Substitutions in a nanobody designed against a helix-turn-helix protein

The target is a helix-turn-helix protein from Akkermansia glycaniphila, or possibly one domain of it: MEQKRIGLNIIGENLRRIRKSKKWTQTALIAHCQIMGWQLSRESLAKVETGLRRVNDAEVCLFAKVLRCPIDALMEGADEFLLAVARHGPDVS

The binder is a nanobody that starts as: EVQLVESGGGLVQAGESLRLSCAASGSISEVDRMGWYRQPPGKQREGVAAINSAGVIYYAESVKGRFAISKANAKNTVYLQMNSLRPEDTAVYYCKVRGLDGPYWGQGTQVTVSS

The predicted pose of the binder on its target:
Amino acid sequence: MEQKRIGLNIIGENLRRIRKSKKWTQTALIAHCQIMGWQLSRESLAKVETGLRRVNDAEVCLFAKVLRCPIDALMEGADEFLLAVARHGPDVS
Amino acid sequence: EVQLVESGGGLVQAGESLRLSCAASGSISEVDRMGWYRQPPGKQREGVAAINSAGVIYYAESVKGRFAISKANAKNTVYLQMNSLRPEDTAVYYCKVRGLDGPYWGQGTQVTVSS
């Protein structure tokens, strides 16, 4: 029963909260991304916000730029489940 | 104001199970995450399990396969089923619900697992 229900990013819930605090729809956020030259689909954004899509470090920076927020706002409380989201294993000695 | 009420804690033997419950006493706008956190004696609070509004689940590695988080849609209640309990699971367990207005925390319930 373990399908694609495991969280794959640490910023999606904060991203959604910040977007909603600005009263932006997902479509509005996508429009701002497209103005910057970032072709992010609404489906991809929905997966990011719910934690079903991985997000790389460049994408975190782009989200912060689009939302005009500090990167720290996207990372708030993100350390609670870092090991659950990270894909690399522990050091082997 | 909104209050989170936890229940189900107690003293059990290693290998036994407990089920924690957490219910909100009022409305929380735009809930995006519900979860369980624990503070072992002399240690920092740590995440145990969380479930978001889309049903996506996170577990600490130390509890994966033994603990199960769920929620009751009709009752605004989140549960933590804790199986195969170990002495290192001993901690105060806190419910946390995050909504638009910020996070709400429960008062904590003690879980003690003796060997």

The site includes a charged target helix bearing Glu13, Arg16, Arg17 and Lys20, the segments around Arg5 and Thr50, and the stretch from Glu76 to Val85. Both chains are numbered sequentially, without an antibody numbering scheme. All structures and substitution effects here come from computer prediction, and none is measured. Each variant is made from, and compared with, the best design so far, called the parent sequence.

What happens with phenylalanine in place of the binder's Asp32, tyrosine in place of Asp101 and proline in place of Gly102? Asp32, in CDR1, lies near the like-charged target Glu13, while the two CDR3 residues have no steady target contact. The combination is expected to make little difference and is set aside. Phe32 rests against target Glu13 and Arg16, and the binder's Arg98 gains a salt bridge to Glu13, but these contacts bring no clear benefit.

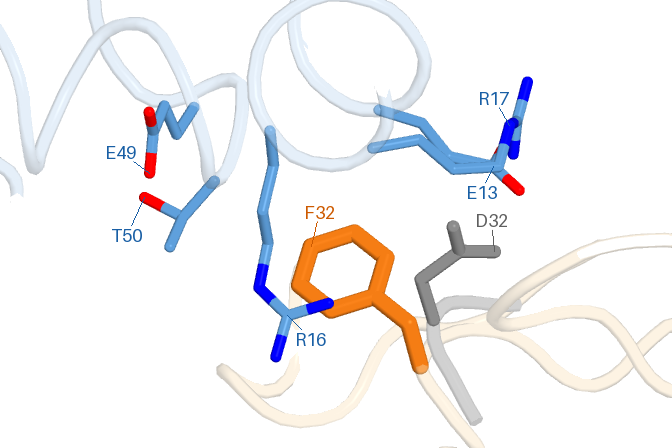
Phenylalanine (orange) in place of Asp32 (gray), with target residues including Glu13, Arg16 and Arg17 in blue. Here and below, any dashes link polar atoms that lie close in one sampled model; the discussion ignores those that don't recur across predictions.

What about aspartate in place of Gly99 and methionine in place of Leu100, both in CDR3? Gly99 grazes target Arg17, and Leu100 has no lasting partner. The pair is expected to help, and it enters the parent sequence. Met100 lies against target Arg17, Asp99 makes no steady contact, and the binder's Asp32 trades its closeness to target Glu13 for a salt bridge with Arg16. Better packing and charge pairing may both contribute.

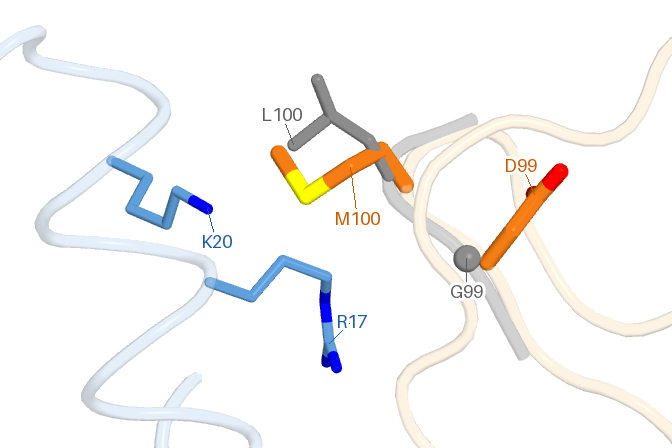
Aspartate in place of Gly99 and methionine in place of Leu100, with target Arg17 and Lys20.

Does methionine in place of Tyr59 matter? This CDR2 tyrosine only brushes target Phe81 and Ala84. The substitution is expected to help and is carried forward. Met59 touches the same residues just as lightly, so the contacts do not explain the gain.

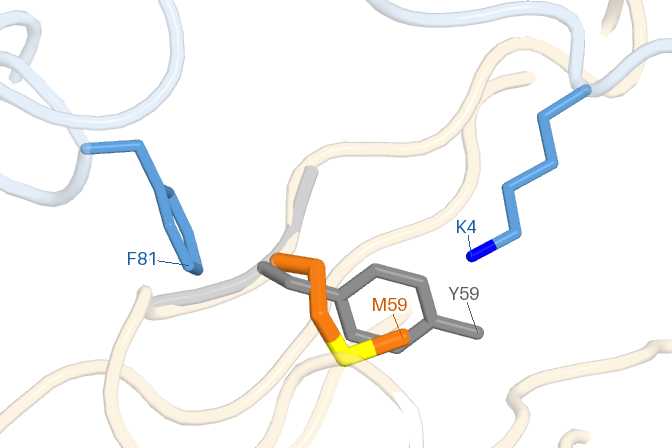
Methionine in place of Tyr59, with target Lys4 and Phe81.

How does CDR2 respond to aspartate in place of Gly55 and alanine in place of Tyr58? Gly55 skims target Arg5, while Tyr58 sits against target Gly7, Phe81 and Val85. This variant is expected to hurt and is dropped. Asp55 still only skims Arg5, and Ala58 retains just Phe81. Lost hydrophobic packing is a likely cause, although the substitution at 55 may share the blame.

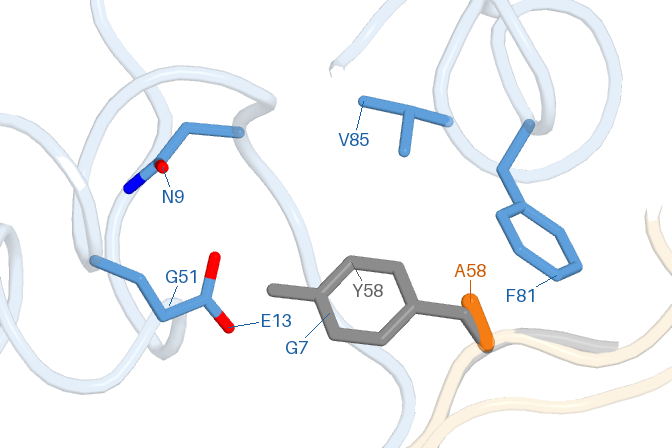
Alanine in place of Tyr58, with target Gly7, Phe81 and Val85.

What follows from lysine in place of Val56? This CDR2 valine nestles against target Arg5 and Leu52. Lysine is expected to hurt greatly, so valine stays. The binder can no longer be placed reliably on the target, leaving no new contacts to interpret. A long, positive side chain plausibly fits poorly between an arginine and a leucine.

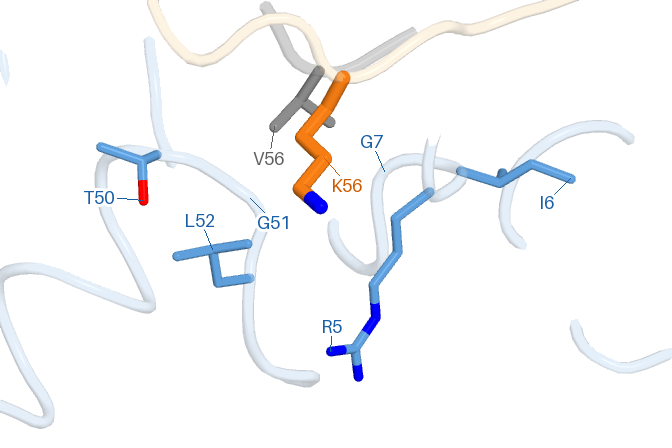
Lysine in place of Val56, with target Arg5, Thr50 and Leu52.

What if phenylalanine stands in place of Val56, with arginine in place of Asn52? The valine contacts target Arg5 and Leu52, and the binder's Asn52, also in CDR2, hydrogen-bonds to target Glu13 and the backbone of Thr50. Together the substitutions are expected to hurt badly and are discarded. The prediction yields no dependable binding arrangement. Both replacements are much larger, which suggests crowding at either position or both.

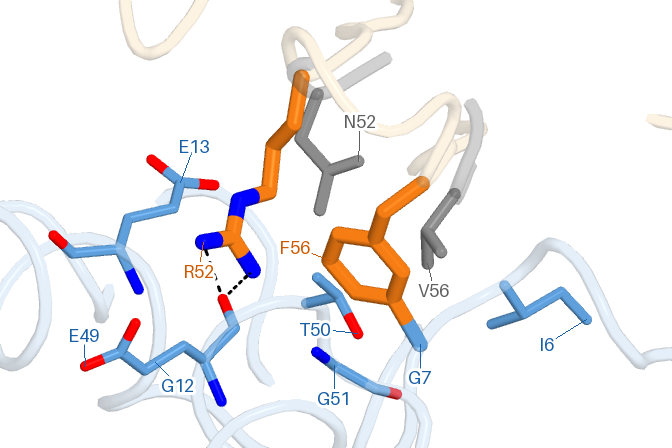
Arginine in place of Asn52 and phenylalanine in place of Val56, with target Gly7, Glu13 and Thr50.

In CDR1, what is the effect of phenylalanine in place of Glu30 and isoleucine in place of Arg33? Glu30 forms salt bridges with target Arg16 and Lys20, and Arg33 with target Glu13 and Glu80. The variant is expected to hurt severely, and the parent sequence stands. Phe30 hardly reaches Arg16, Ile33 merely leans on Glu13, and the binder's Met100 leaves target Arg17. The missing salt bridges probably matter, but this variant cannot say which matter most.

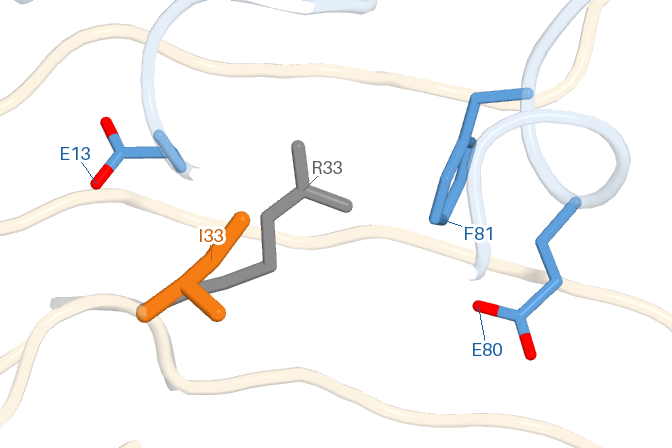
Isoleucine in place of Arg33, with target Glu13, Glu80 and Phe81.

How does phenylalanine in place of Asp32 fare alongside arginine in place of Ala50? Asp32 currently pairs with target Arg16, and Ala50, in CDR2, touches target Phe81. These substitutions are expected to help, and both are kept. Phe32 lies across target Arg16, Arg17 and Lys20, whose long carbon stems can support an aromatic ring. Arg50 keeps the Phe81 contact and adds a salt bridge to target Glu13, while the binder's Arg33 gains bonds to target Asn14 and Glu76. Since the earlier Phe32 variant was neutral, the gain may come from Arg50 or from the ring's changed surroundings.

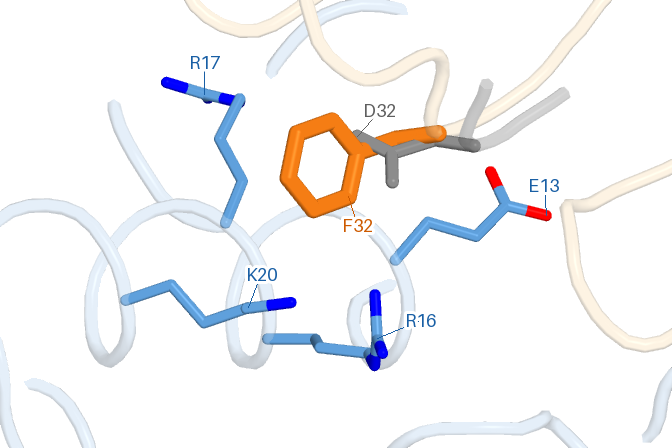
Phenylalanine in place of Asp32, with target Glu13, Arg16, Arg17 and Lys20.

What comes of serine in place of Ala54, leucine in place of Tyr58 and tyrosine in place of Asp101? Ala54, in CDR2, touches target Thr50 and bonds through its backbone to Arg5. Tyr58 contacts target Gly7, Phe81 and Val85 and hydrogen-bonds to the backbone of Asn9, while Asp101 has no steady partner. Little change is expected, and none of the three is adopted. Ser54 behaves like alanine, Tyr101 remains unengaged, and Leu58 exchanges the Asn9 bond for contact with target Ala84. New bonds from the binder's Arg50 to the target backbone may offset lost polar links to target Glu13 and Glu80.

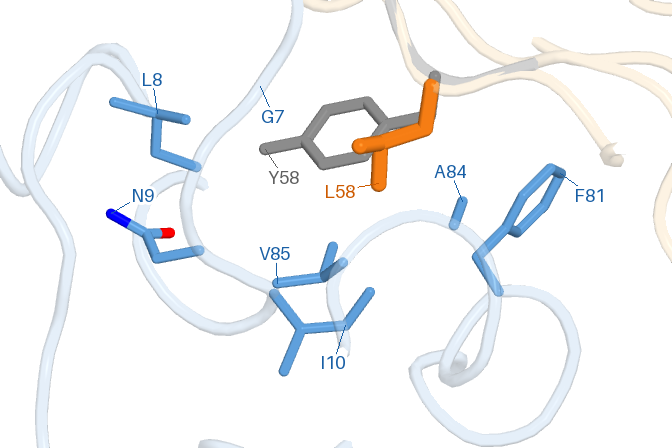
Leucine in place of Tyr58, with target Asn9, Phe81, Ala84 and Val85.

And with only serine in place of Ala54 and leucine in place of Tyr58? The old residues again sit by target Thr50 and Phe81, respectively. This too is expected to be about neutral, leaving the parent sequence unchanged. Ser54 and Leu58 make the same contacts as in the previous variant, and the binder's Tyr37 and Lys96 lose their polar bonds to target Glu80. Leucine apparently supplies enough hydrophobic bulk to stand in for the ring.

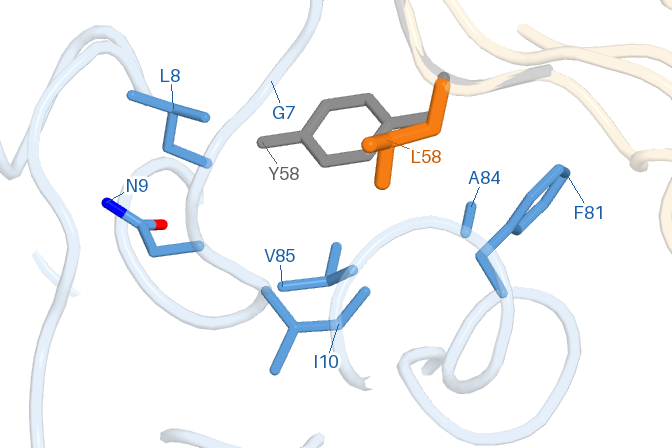
Leucine in place of Tyr58, with target Gly7, Phe81, Ala84 and Val85.

What results from asparagine in place of Ala54 and methionine in place of Val56? Ala54 meets target Thr50 and makes its backbone bond to Arg5, while Val56 sits against target Arg5, Ile6 and Leu52. The pair is expected to hurt greatly and is not kept. Asn54 bonds instead to the backbone of Thr50, and Met56 spreads onto target Gly7 and Gly51 as well. Elsewhere, the binder's Arg50 loses its salt bridge to target Glu13, and its Phe32 leaves target Arg16. The larger side chains may gain local contacts at the cost of shifting the rest of the interface.

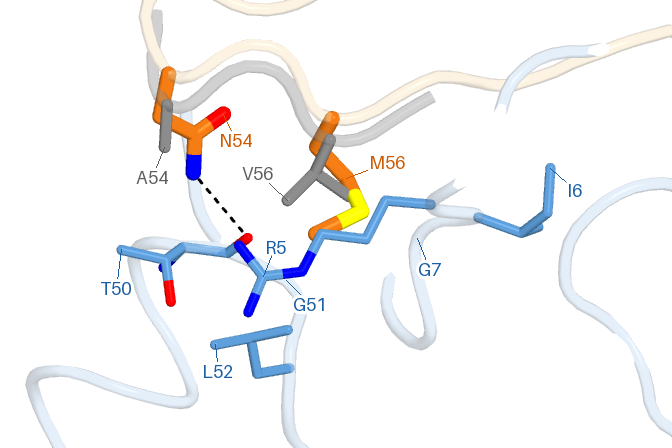
Asparagine in place of Ala54 and methionine in place of Val56, with target Arg5, Ile6, Thr50 and Leu52.

What if leucine in place of Tyr58 comes with leucine in place of Arg33 and alanine in place of Gly102? Tyr58 covers the target's Phe81 patch, Arg33 bonds to target Glu13, Asn14 and Glu76, and Gly102 has no steady contact. The trio is expected to help and joins the parent sequence. Leu33 rests on Glu13, Leu58 adds target Ala84, and Ala102 stays unengaged. Polar bonds are lost, including those to target Glu80, so the contacts offer no clear reason for the gain. Arg33 appears dispensable here, perhaps because the binder's Arg50 now pairs with Glu13.

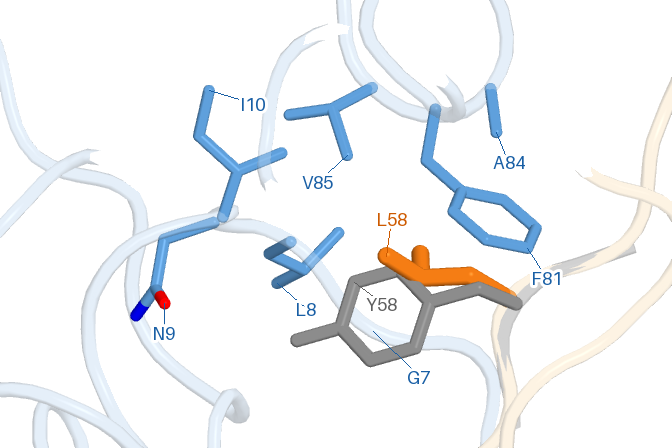
Leucine in place of Tyr58, with target Gly7, Asn9, Phe81, Ala84 and Val85.

How do tyrosine in place of Asn52 and tryptophan in place of Gly55 fare? Asn52 hydrogen-bonds to target Glu13 and the Thr50 backbone, and Gly55 lightly touches target Arg5. They are expected to hurt severely, and neither is retained. The modelled complex is too uncertain for its contacts to be read. One or both rings may be too bulky for this turn of CDR2.

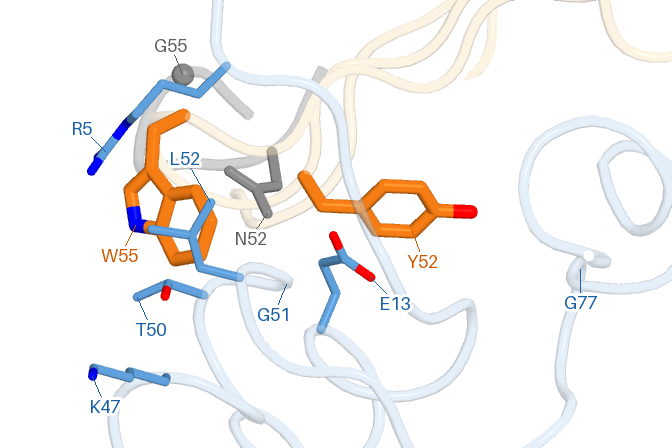
Tyrosine in place of Asn52 and tryptophan in place of Gly55, laid onto the parent sequence's pose, with target Arg5, Glu13 and Thr50.

What about serine in place of Arg50 and tyrosine in place of Leu58? Arg50 pairs with target Glu13 and touches Phe81, while Leu58 covers target Gly7, Phe81, Ala84 and Val85. This variant is expected to hurt and is set aside. Ser50 keeps only Phe81, Tyr58 trades Ala84 for a bond to the backbone of target Asn9, and the binder's Asn52 loses its hydrogen bond to Glu13. Because tyrosine and leucine looked similar at 58 earlier, the lost links to Glu13 are the likelier cause.

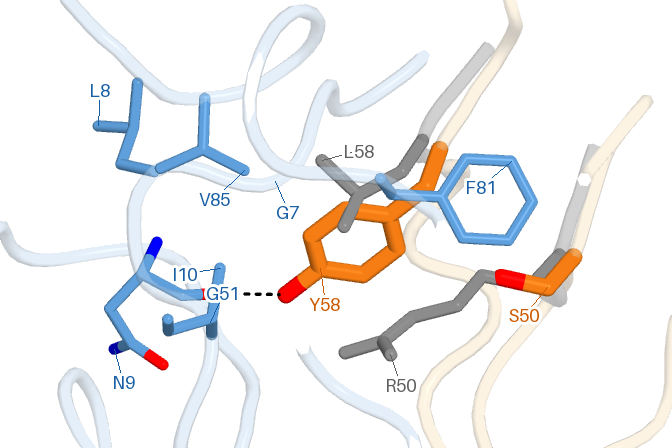
Serine in place of Arg50 and tyrosine in place of Leu58, with target Gly7, Asn9, Phe81 and Val85.

What happens in CDR2 with glycine in place of Ser53, valine in place of Ala54 and asparagine in place of Val56? Ser53 grazes target Arg16, Ala54 touches target Thr50, and Val56 lies against target Arg5 and Leu52. The set is expected to hurt badly and is dropped. Gly53 has no lasting partner, and Val54 stays on Thr50. Asn56 bonds to the Arg5 backbone and touches Thr50, but gives up the valine's packing. That loss is a plausible cause, though added flexibility at 53 or bulk at 54 could contribute.

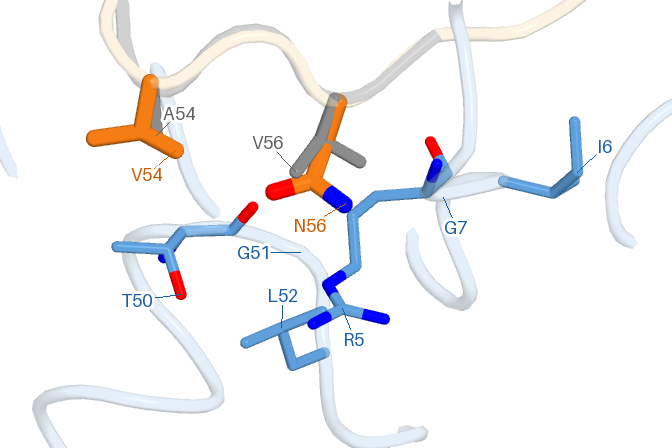
Valine in place of Ala54 and asparagine in place of Val56, with target Arg5, Thr50 and Leu52.

What is the effect of aspartate in place of Phe32 and tyrosine in place of Met59? Phe32 spans target Arg16, Arg17 and Lys20, whereas Met59 just brushes target Ala84. Restoring these starting residues is expected to hurt greatly, so the parent sequence holds. Asp32 only skims the helix, Tyr59 meets target Ile6, and CDR3 loses its links to target Lys20, Ser21 and Glu76. Removing the ring probably loosens this side of the interface, although position 59 may also contribute.

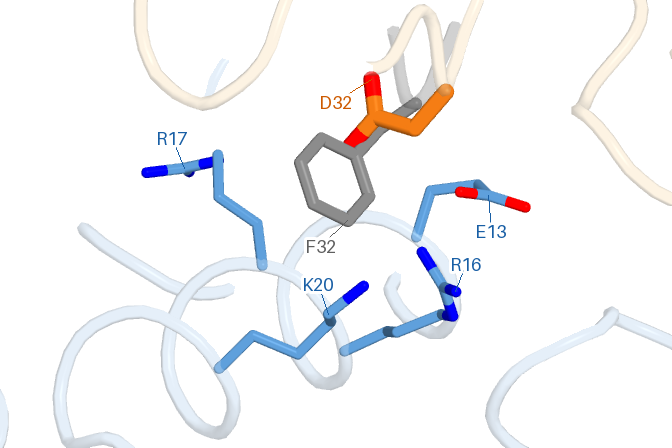
Aspartate in place of Phe32, with target Glu13, Arg16, Arg17 and Lys20.

And if tyrosine in place of Met59 comes with alanine in place of Arg50? Met59 grazes target Ala84, and Arg50 engages target Glu13 and Phe81. The pair is expected to hurt and is not adopted. Tyr59 again meets target Ile6, Ala50 retains just Phe81, and Glu13 also loses its contact with the binder's Leu33 and its hydrogen bond from Asn52. This echoes the Ser50 variant and suggests that arginine organizes the contacts around Glu13, though losing Met59 could itself explain the decline.

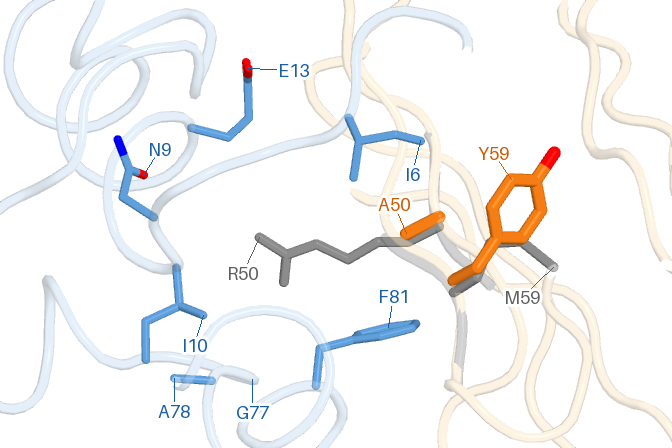
Alanine in place of Arg50 and tyrosine in place of Met59, with target Ile6, Glu13 and Phe81.

What follows from glutamine in place of Phe32 and tyrosine in place of Asp99? Phe32 lies over target Arg16, Arg17 and Lys20, while Asp99 scarcely reaches Arg17. The variant is expected to hurt severely and is discarded. Gln32 only brushes Arg16, and Tyr99 finds no steady partner. The binder's Glu30 and Arg50 both lose their salt bridges to the helix. The ring again appears to support neighboring contacts, although the substitution at 99 cannot be ruled out.

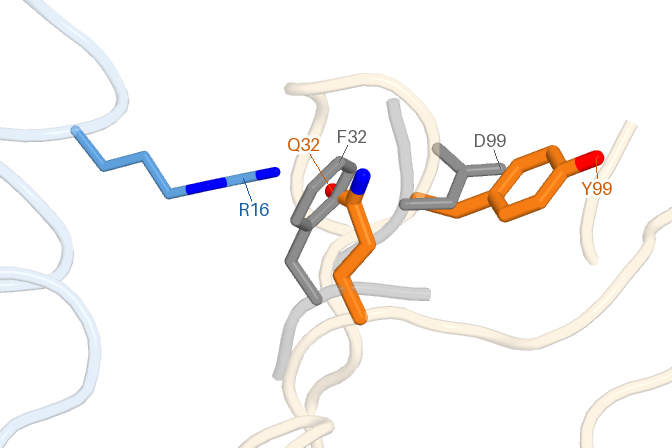
Glutamine in place of Phe32 and tyrosine in place of Asp99, with the old binder laid onto the new pose beside target Arg16.

The best design overall carries Phe32, Leu33, Arg50, Leu58, Met59, Asp99, Met100 and Ala102. It is predicted to be far better than the start, and its interface is modelled with confidence. Its sequence is: EVQLVESGGGLVQAGESLRLSCAASGSISEVFLMGWYRQPPGKQREGVARINSAGVILMAESVKGRFAISKANAKNTVYLQMNSLRPEDTAVYYCKVRDMDAPYWGQGTQVTVSS

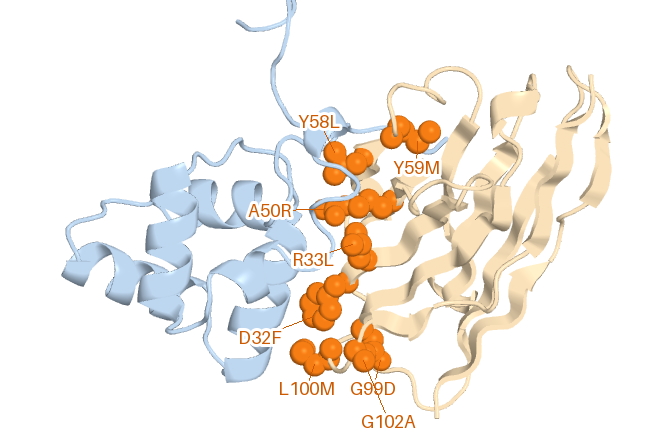
The final complex, with the target in pale blue, the binder in pale orange and the side chains that differ from the start as orange spheres.

Along the target's charged helix, the predictions favor an acidic residue at binder position 30 to pair with Arg16 and Lys20, and an aromatic ring at 32 to lie across those residues and Arg17. Around target Glu13 they favor the binder's Arg50 and Asn52, with leucine acceptable at 33 when Arg50 is present. In CDR3, Arg98 pairs with target Glu76 and Met100 rests on target Lys20 and Ser21.

In CDR2, the predictions favor a small residue at 54, valine at 56 beside the backbone bonds from Ile57 to target Arg5 and Gly7, and leucine or tyrosine at 58 over target Phe81 and Val85. They prefer methionine to tyrosine at 59, for no evident reason. They disfavor lysine at 56 and, on the evidence of combined substitutions, other large or polar residues there, bulky residues at 52, 54 or 55, alanine at 58, small residues at 50, and a polar replacement for Phe32.